# Reading a minibinder interface against a thioredoxin domain

The target is a thioredoxin domain-containing protein from Bacillaceae: MNSIKQLEQEIENKEKELMSIKQELAALRKQHPSFTVKDYTLTNTEGEKVLLSELFGEKNELIVIHNMGKSCSYCTLWADGFIGFTHHLENKAAFVLTSPDDFQTLSDFSKEREWTFKSVSTNGTTFKEDLGFKNKEGFWPGVSILLKDKDGTITHYSKAAFGPGDDYCSIWSLFELLPEGSGAWGPKHSYGE

The starting design is an 85-residue minibinder: GREFSDDPDLDLIAEFFARAFLRMMKKIAKKDPELVKEIEDIENNLDHLLAKILYQIFKKEDPKNIEDVKKAIAEARKKLEEARQ

Structure prediction before any mutation:
């Protein structure tokens, strides 16, 4: 009888519950103890050494994307998604993608993808290990939020892991609305031809 | 630091990837009911150790056919057996 209205009410209830859970999760992630981060020397896509502190530019907050390198099509999918958001992100905070690839590989790949944001190579450093995105099993995808205070001290504030179905790539949610969901689909660098 | 190397988020990421790969493998194997049942058994009994093993296998290359699926399952079982002694 009124099953459509009941369905719409159920959807609304689930959306409200999800919003509440996401707020709680964000709060929990901020409770993780912060720690001082070294001012690592990294390599930009032109082969120049840059300090982590320089990546903040005029901002005091830096969004650091932990990409796993060119060989990871999932990481490429996440990074491609940020292209459209670059100027919005950079209005709010500094934004950088980090890759374990050497600077030349990263430079060539970022040009191929037409990435609009800054990228740096962490090759030869302990950056990803120290931030928890590399271990004995290899590199892991995610994001760290770093803060720089008036003294120039850099601290780790919060982090989150990336994975299929997360909130950091809108394609996952969009595909779930398709009749078959994502099915056997997985990201590739290119689709045919 | 120590706080990031032991983060349970990495266990969760491995599980997310492992489940995505298992779904992909089921689609590839759909015409082989015994292989589908084997994949479903893995999926129903997925723990963090097996999830990390599957993550490592598939971040190298995606399975493309039934032979790749069979190889991945065999490799995962071998690595799991080695890890348990």
């Amino acid at each position: 009888m009124n099953s459509i209205k009941q369905l719409e009410q159920e959807i609304e209830n689930k959306e409200k519950e999800l919003m509440s859970i996401k707020q709680e999760l964000a709060a929990l992630r901020k409770q993780h103890p912060s720690f001082t981060v070294k001012d690592y020397t990294l390599t930009n896509t032109e082969g120049e050494k840059v300090l982590l502190s320089e990546l903040f530019g005029e901002k005091n907050e830096l969004i650091v994307i932990h990409n796993m390198g060119k060989s990871c099509s999932y990481c490429t999918l996440w990074a491609d998604g940020f292209i459209g958001f670059t100027h919005h992100l950079e209005n709010k905070a500094a934004f950088v993608l980090t890759s374990p690839d050497d600077f030349q590989t990263l430079s060539d790949f970022s040009k191929e993808r037409e990435w609009t944001f800054k990228s740096v190579s962490t090759n030869g450093t302990t950056f990803k290990e120290d931030l928890g995105f590399k271990n004995k099993e290899g590199f892991w995808p995610g994001v760290s939020i770093l803060l720089k205070d008036k003294d120039g001290t850099i601290t780790h504030y919060s982090k989150a892991a990336f994975g299929p179905g997360d909130d950091y790539c809108s394609i996952w949610s969009l595909f779930e609305l398709l009749p078959e969901g994502s099915g056997a689909w997985g990201p590739k660098h290119s689709y045919g031809e | 630091g120590r706080e990031f190397s032991d983060d349970p988020d990495l266990d969760l990421i491995a599980e997310f990837f492992a489940r995505a790969f298992l779904r992909m493998m089921k689609k590839i194997a759909k015409k082989d009911p015994e292989l589908v049942k084997e994949i479903e058994d893995i999926e129903n009994n997925l723990d963090h150790l097996l999830a990390k093993i599957l993550y490592q296998i598939f971040k190298k290359e995606d399975p493309k056919n039934i032979e790749d699926v069979k190889k991945a399952i065999a490799e995962a079982r071998k690595k799991l057996e080695e890890a348990r002694q």

The site is made mostly of loops. The binder's first helix runs from target W140, across P141, A161, G163 and P164, toward Y74 and A184, while its third helix meets target E137 and W140. All structures and effects on binding described here are computed, coming from predicted complexes and the scoring of their interfaces, with nothing measured.

Each step alters the current lead, meaning the best design so far. Substitutions are always in the binder, and target residues are identified as such.

## Step 1: A20H

A20, in the first helix, touches only target P164. With histidine there, the design is superior by the score and becomes the current lead. H20 keeps that contact, reaches target Y74 and W172, and hydrogen-bonds to the tyrosine. The ring probably fills space between aromatic side chains that a methyl group leaves empty.

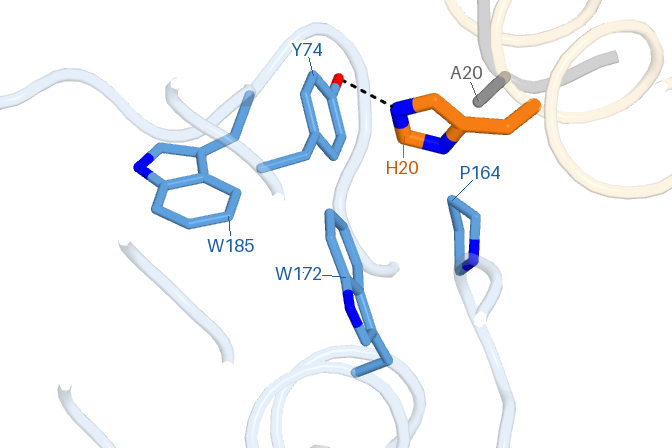
A20H beside target Y74, P164, W172 and W185, with the old side chain gray, the new one orange and the target blue. Only one of the repeated predictions is pictured each time, with dashes for its possible hydrogen bonds; some don't hold up in repeat predictions, and the text doesn't count them.

## Step 2: L10A, F16M and K52R

L10 rests on target W140, F16 lies over target G163, and K52 grazes target E137 and W140. The combination is superior by the score, and all three carry forward. A10 still meets the tryptophan, M16 adds target A161, and R52 forms a salt bridge with target E137 while leaning on W140. Methionine's flexibility and arginine's reach may both help, but their contributions cannot be separated.

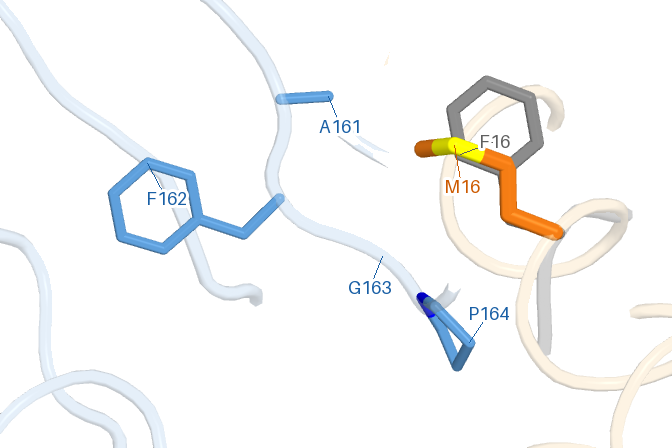
F16M beside target A161, F162, G163 and P164.

## Step 3: H20I, K27L and R52N

H20 sits among target Y74, P164 and W172, K27 touches target G183, and R52 pairs with target E137. By the score, this variant is far inferior. L27 keeps its contact, but I20 loses target Y74, and the short, neutral N52 loses the salt bridge. Weakening two separate parts of the interface at once may explain the size of the drop.

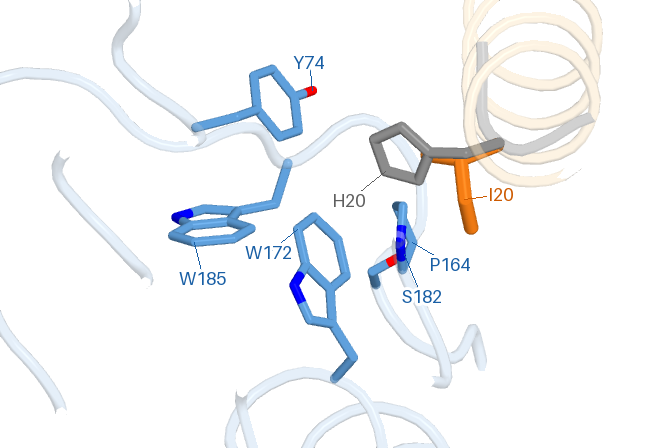
H20I among target Y74, P164, W172, S182 and W185.

## Step 4: M16E and H20I

M16 covers target A161 and G163, and H20 hydrogen-bonds to target Y74. Replacing both gives a design that is far inferior by the score. The prediction cannot place the binder reliably, so there are no new contacts to interpret. Burying glutamate against a nonpolar surface is plausibly costly, although H20I, shared with step 3, is also suspect.

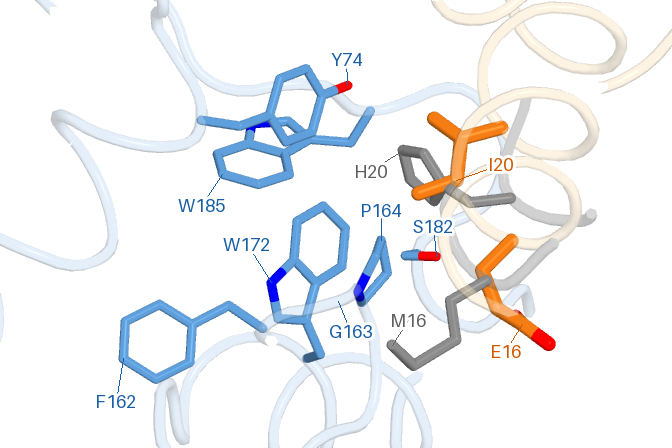
H20I and M16E near target Y74, G163, P164 and W172.

## Step 5: L12V, H20W and R52K

L12 skims target A161, H20 contacts target Y74, P164 and W172, and R52 engages target E137 and W140. The score is essentially unchanged, and the current lead stays. W20 preserves the hydrogen bond and extends to target S182 and W185, K52 keeps the salt bridge, and V12 has no stable partner. Position 20 apparently accommodates a larger ring, though the added contacts bring no net gain here.

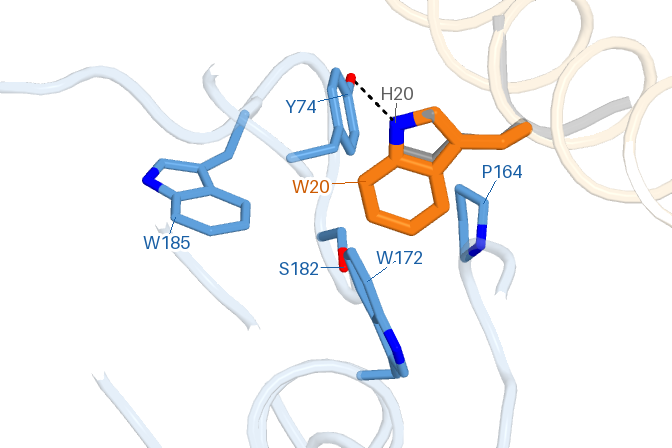
H20W among target Y74, P164, W172, S182 and W185.

## Step 6: A10L

A10 lies against target W140. Restoring the starting leucine leaves the design comparable by the score, so alanine stays. L10 touches the same ring, while D7 trades a hydrogen bond to target N135 for a salt bridge with target K159. Either nonpolar side chain seems adequate, which suggests that the gain in step 2 comes from its other substitutions.

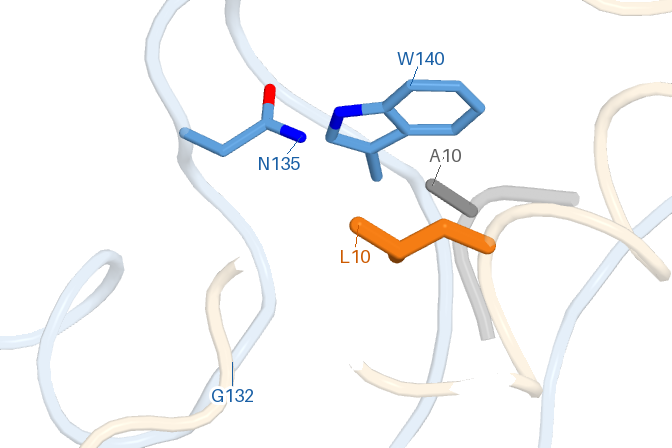
A10L beside target G132, N135 and W140.

## Step 7: A10L, I13E and K64E

A10 touches target W140, I13 nestles among target W140, P141 and A161, and K64 sits near the like-charged target K188. The result is inferior by the score, even though E64 gains a salt bridge with that lysine. L10 and E13 keep the same neighbors. Since A10L alone is neutral, the likeliest cost is stripping water from a carboxylate in the nonpolar surroundings of position 13.

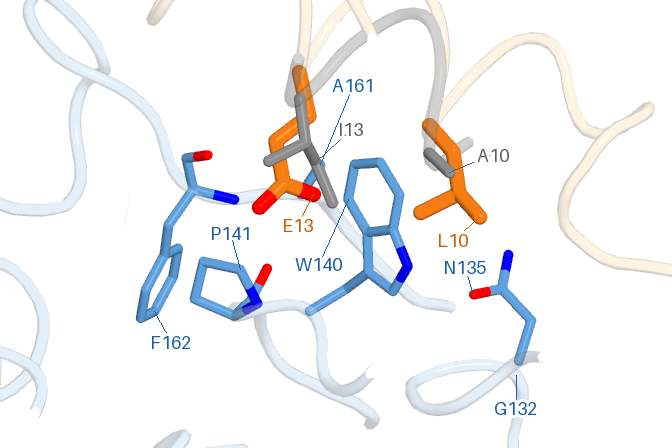
I13E and A10L near target N135, W140, P141 and A161.

## Step 8: H20L

H20 both presses against target Y74 and hydrogen-bonds to it. Leucine proves about equal by the score, and histidine is retained. L20 touches target Y74, P164 and W172 without the hydrogen bond, so filling this space seems to matter most. Histidine, tryptophan and leucine all reach the tyrosine, whereas alanine and isoleucine do not.

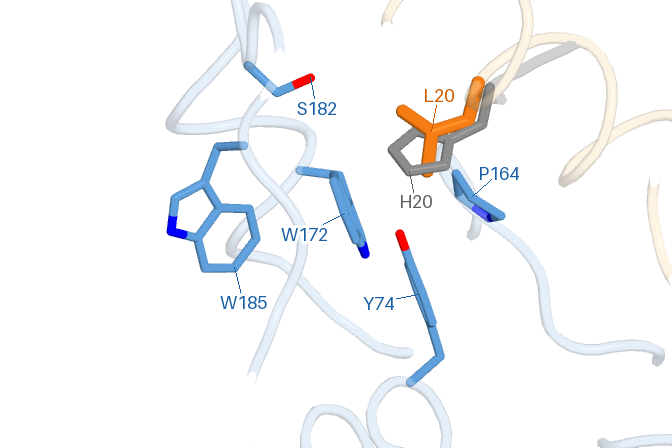
H20L among target Y74, P164, W172, S182 and W185.

## Step 9: D32N

D32 occupies a loop and has no lasting contact with the target. Removing its charge leaves the score much the same, and the substitution is not kept. N32 also finds no partner, as expected for a position away from the interface.

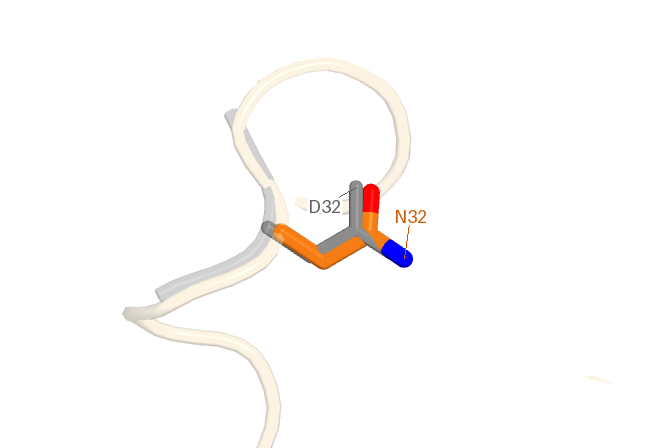
D32N, with no target residue near enough to draw.

## Step 10: F21W, M24V and K27E

F21, M24 and K27 touch target Y74, A184 and G183, respectively. The variant is level with the current lead by the score and does not replace it. W21 adds a hydrogen bond to target Y74, V24 keeps its contact, and E27 approaches the like-charged target E180. A gain may offset a repulsion, or these positions may simply be tolerant.

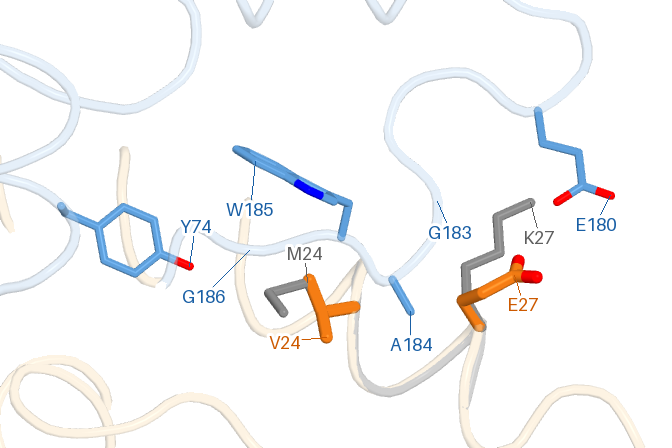
K27E and M24V near target Y74, E180, G183 and A184.

## Step 11: D6E, A10L and Q56Y

D6 forms a salt bridge with target K136, A10 meets target W140, and Q56 hydrogen-bonds to the backbone of target E137. Together, the substitutions are inferior by the score. L10 keeps its contact, but E6 loses the salt bridge and Y56 only brushes target E137. The lost polar interactions may be responsible, although neither is tested alone.

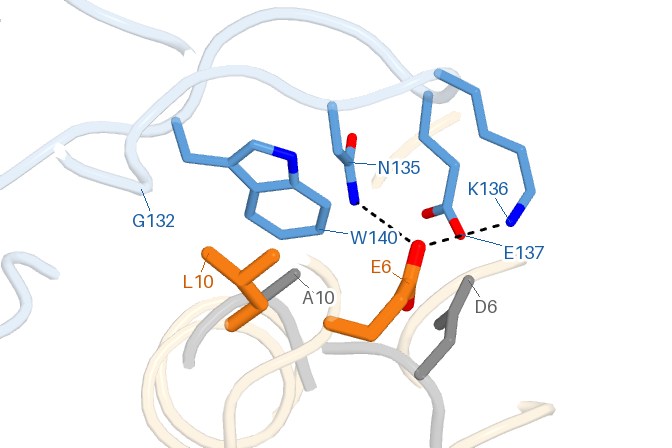
A10L and D6E near target N135, K136, E137 and W140.

## Step 12: D6L and I13A

D6 pairs with target K136, while I13 contacts target W140, P141 and A161. The score hardly moves, and the current lead stands. L6 has no steady partner, A13 retains only the tryptophan, and M16 picks up target F162. Position 13 seems to tolerate shrinkage better than charge. The D6 salt bridge also looks dispensable, shifting suspicion in step 11 toward Q56Y.

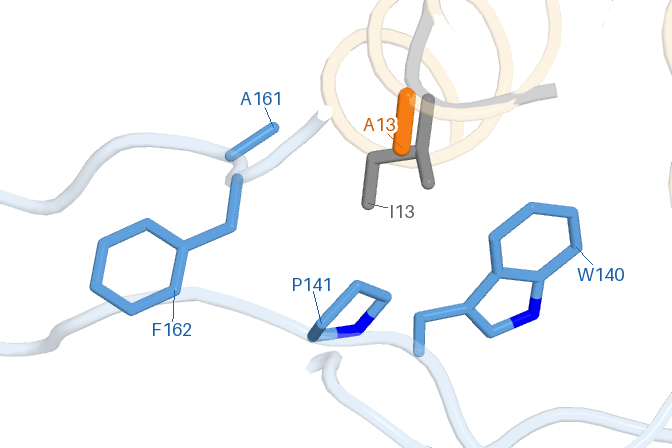
I13A beside target W140, P141, A161 and F162.

## Step 13: D9Y, F17R and R52E

D9 and R52 form salt bridges with target K159 and E137, and F17 lies at the center of the site, by target Y74 and P164. This design is far inferior by the score, and no dependable bound arrangement emerges. Arginine would put charge into the nonpolar center, and E52 would face another glutamate. Either could be damaging, and a cost from D9Y cannot be excluded.

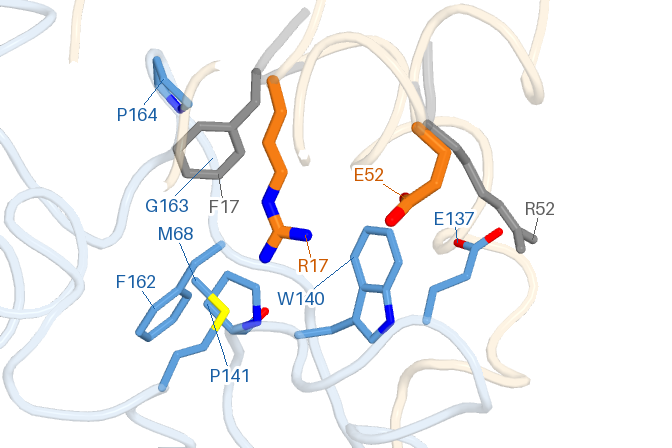
F17R and R52E laid onto the earlier design's pose, near target E137, W140, P141, G163 and P164.

## Step 14: D9L and K27A

D9 pairs with target K159, and K27 rests on target G183. The variant is superior by the score and takes over as the current lead. L9 exchanges the salt bridge for contact with target F133 and A161, and A27 touches target G183 and A184. Nearer the binder's N-terminus, F4 and S5 now engage target E137, while Q56 releases it. Covering nonpolar surface may be worth more than an exposed ion pair, but neither substitution can claim the gain alone.

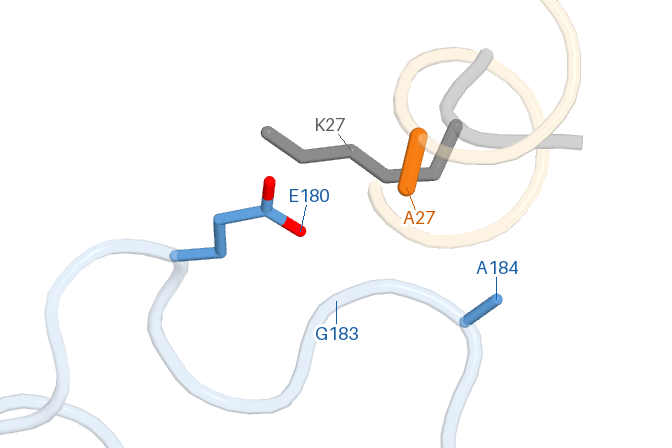
K27A beside target E180, G183 and A184.

## Step 15: S5T and Y55F

S5 hydrogen-bonds to target N135 and E137, and Y55 leans on target W140. The outcome is a near tie by the score, so neither substitution is kept. T5 loses the side-chain bond to target E137 but keeps the backbone bond and the one to target N135. F55 touches target W140 and M68. These conservative changes probably preserve the useful groups, a hydroxyl at 5 and a ring at 55.

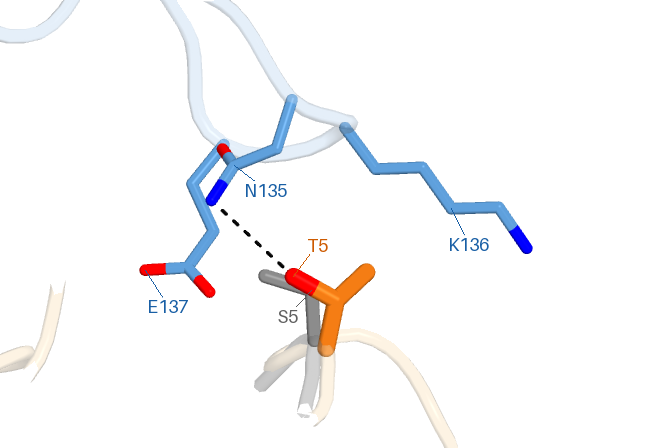
S5T beside target N135, K136 and E137.

## Step 16: I13V and F21V

I13 contacts target W140, P141 and A161, and F21 touches target Y74. By the score, the smaller pair is on a par with the current lead, which stays. V13 keeps the same neighbors, while V21 loses steady contact. The ring at 21 appears expendable, perhaps because F17 and H20 already cover the tyrosine.

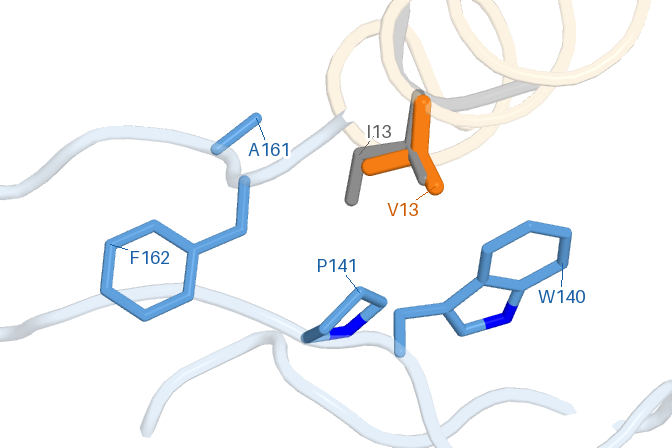
I13V beside target W140, P141, A161 and F162.

## Step 17: A10S and M16I

A10 sits on target W140, and M16 spans target A161 and G163. This pair is inferior by the score. S10 still meets the tryptophan, but both I16 and L12 lose target A161. Isoleucine, branched close to the backbone, may lack methionine's reach, and serine's hydroxyl may suit the aromatic surface poorly. The step does not distinguish these explanations.

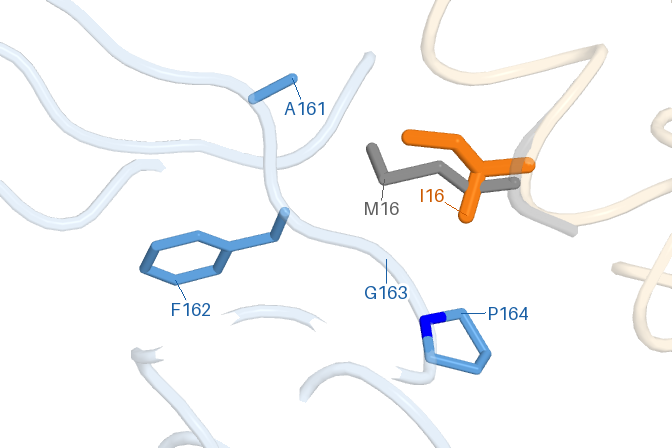
M16I beside target A161, F162, G163 and P164.

## Step 18: L9D and A27Y

L9 covers target F133 and A161, while A27 touches target G183 and A184. The score rates the variant inferior. D9 regains the salt bridge with target K159 but gives up the nonpolar contacts, and F4 and S5 let go of target E137. Y27 adds target E180. This partial reversal of step 14 supports a role for leucine at 9, although position 27 again changes with it.

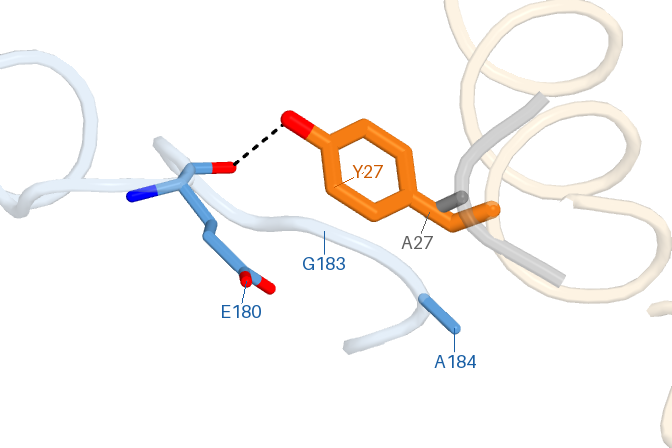
A27Y beside target E180, G183 and A184.

## The final design and what the target wants

The best design is the one from step 14, far superior to the start by the score, with a confidently predicted interface. It carries D9L, L10A, F16M, A20H, K27A and K52R.

Its sequence is: GREFSDDPLADLIAEMFARHFLRMMKAIAKKDPELVKEIEDIENNLDHLLARILYQIFKKEDPKNIEDVKKAIAEARKKLEEARQ

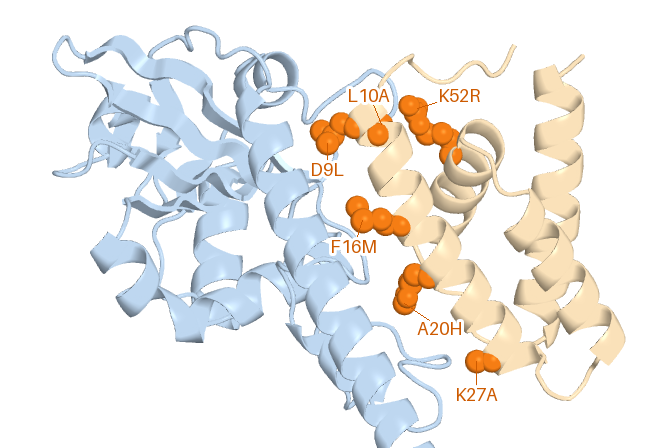
The final complex, with the target pale blue, the binder pale orange and side chains that differ from the start as orange spheres.

The predictions favor a largely nonpolar face on the first helix. That means leucine at 9 against target F133 and A161, alanine or leucine at 10 and an aliphatic residue at 13 against target W140, and methionine at 16 with phenylalanine at 17 over target G163. The clearest single-substitution evidence is at 20, which needs a shape that reaches target Y74, P164 and W172, with the hydrogen bond optional.

Around this core, the favored designs keep a positive residue at 52 opposite target E137, an aromatic ring at 55 and a small hydroxyl side chain at 5. Positions 21 and 32 appear permissive. The predictions argue against charge at 13, 16 or 17, isoleucine at 16 or 20, and loss of the positive charge at 52, though each of these warnings comes from substitutions made in combination.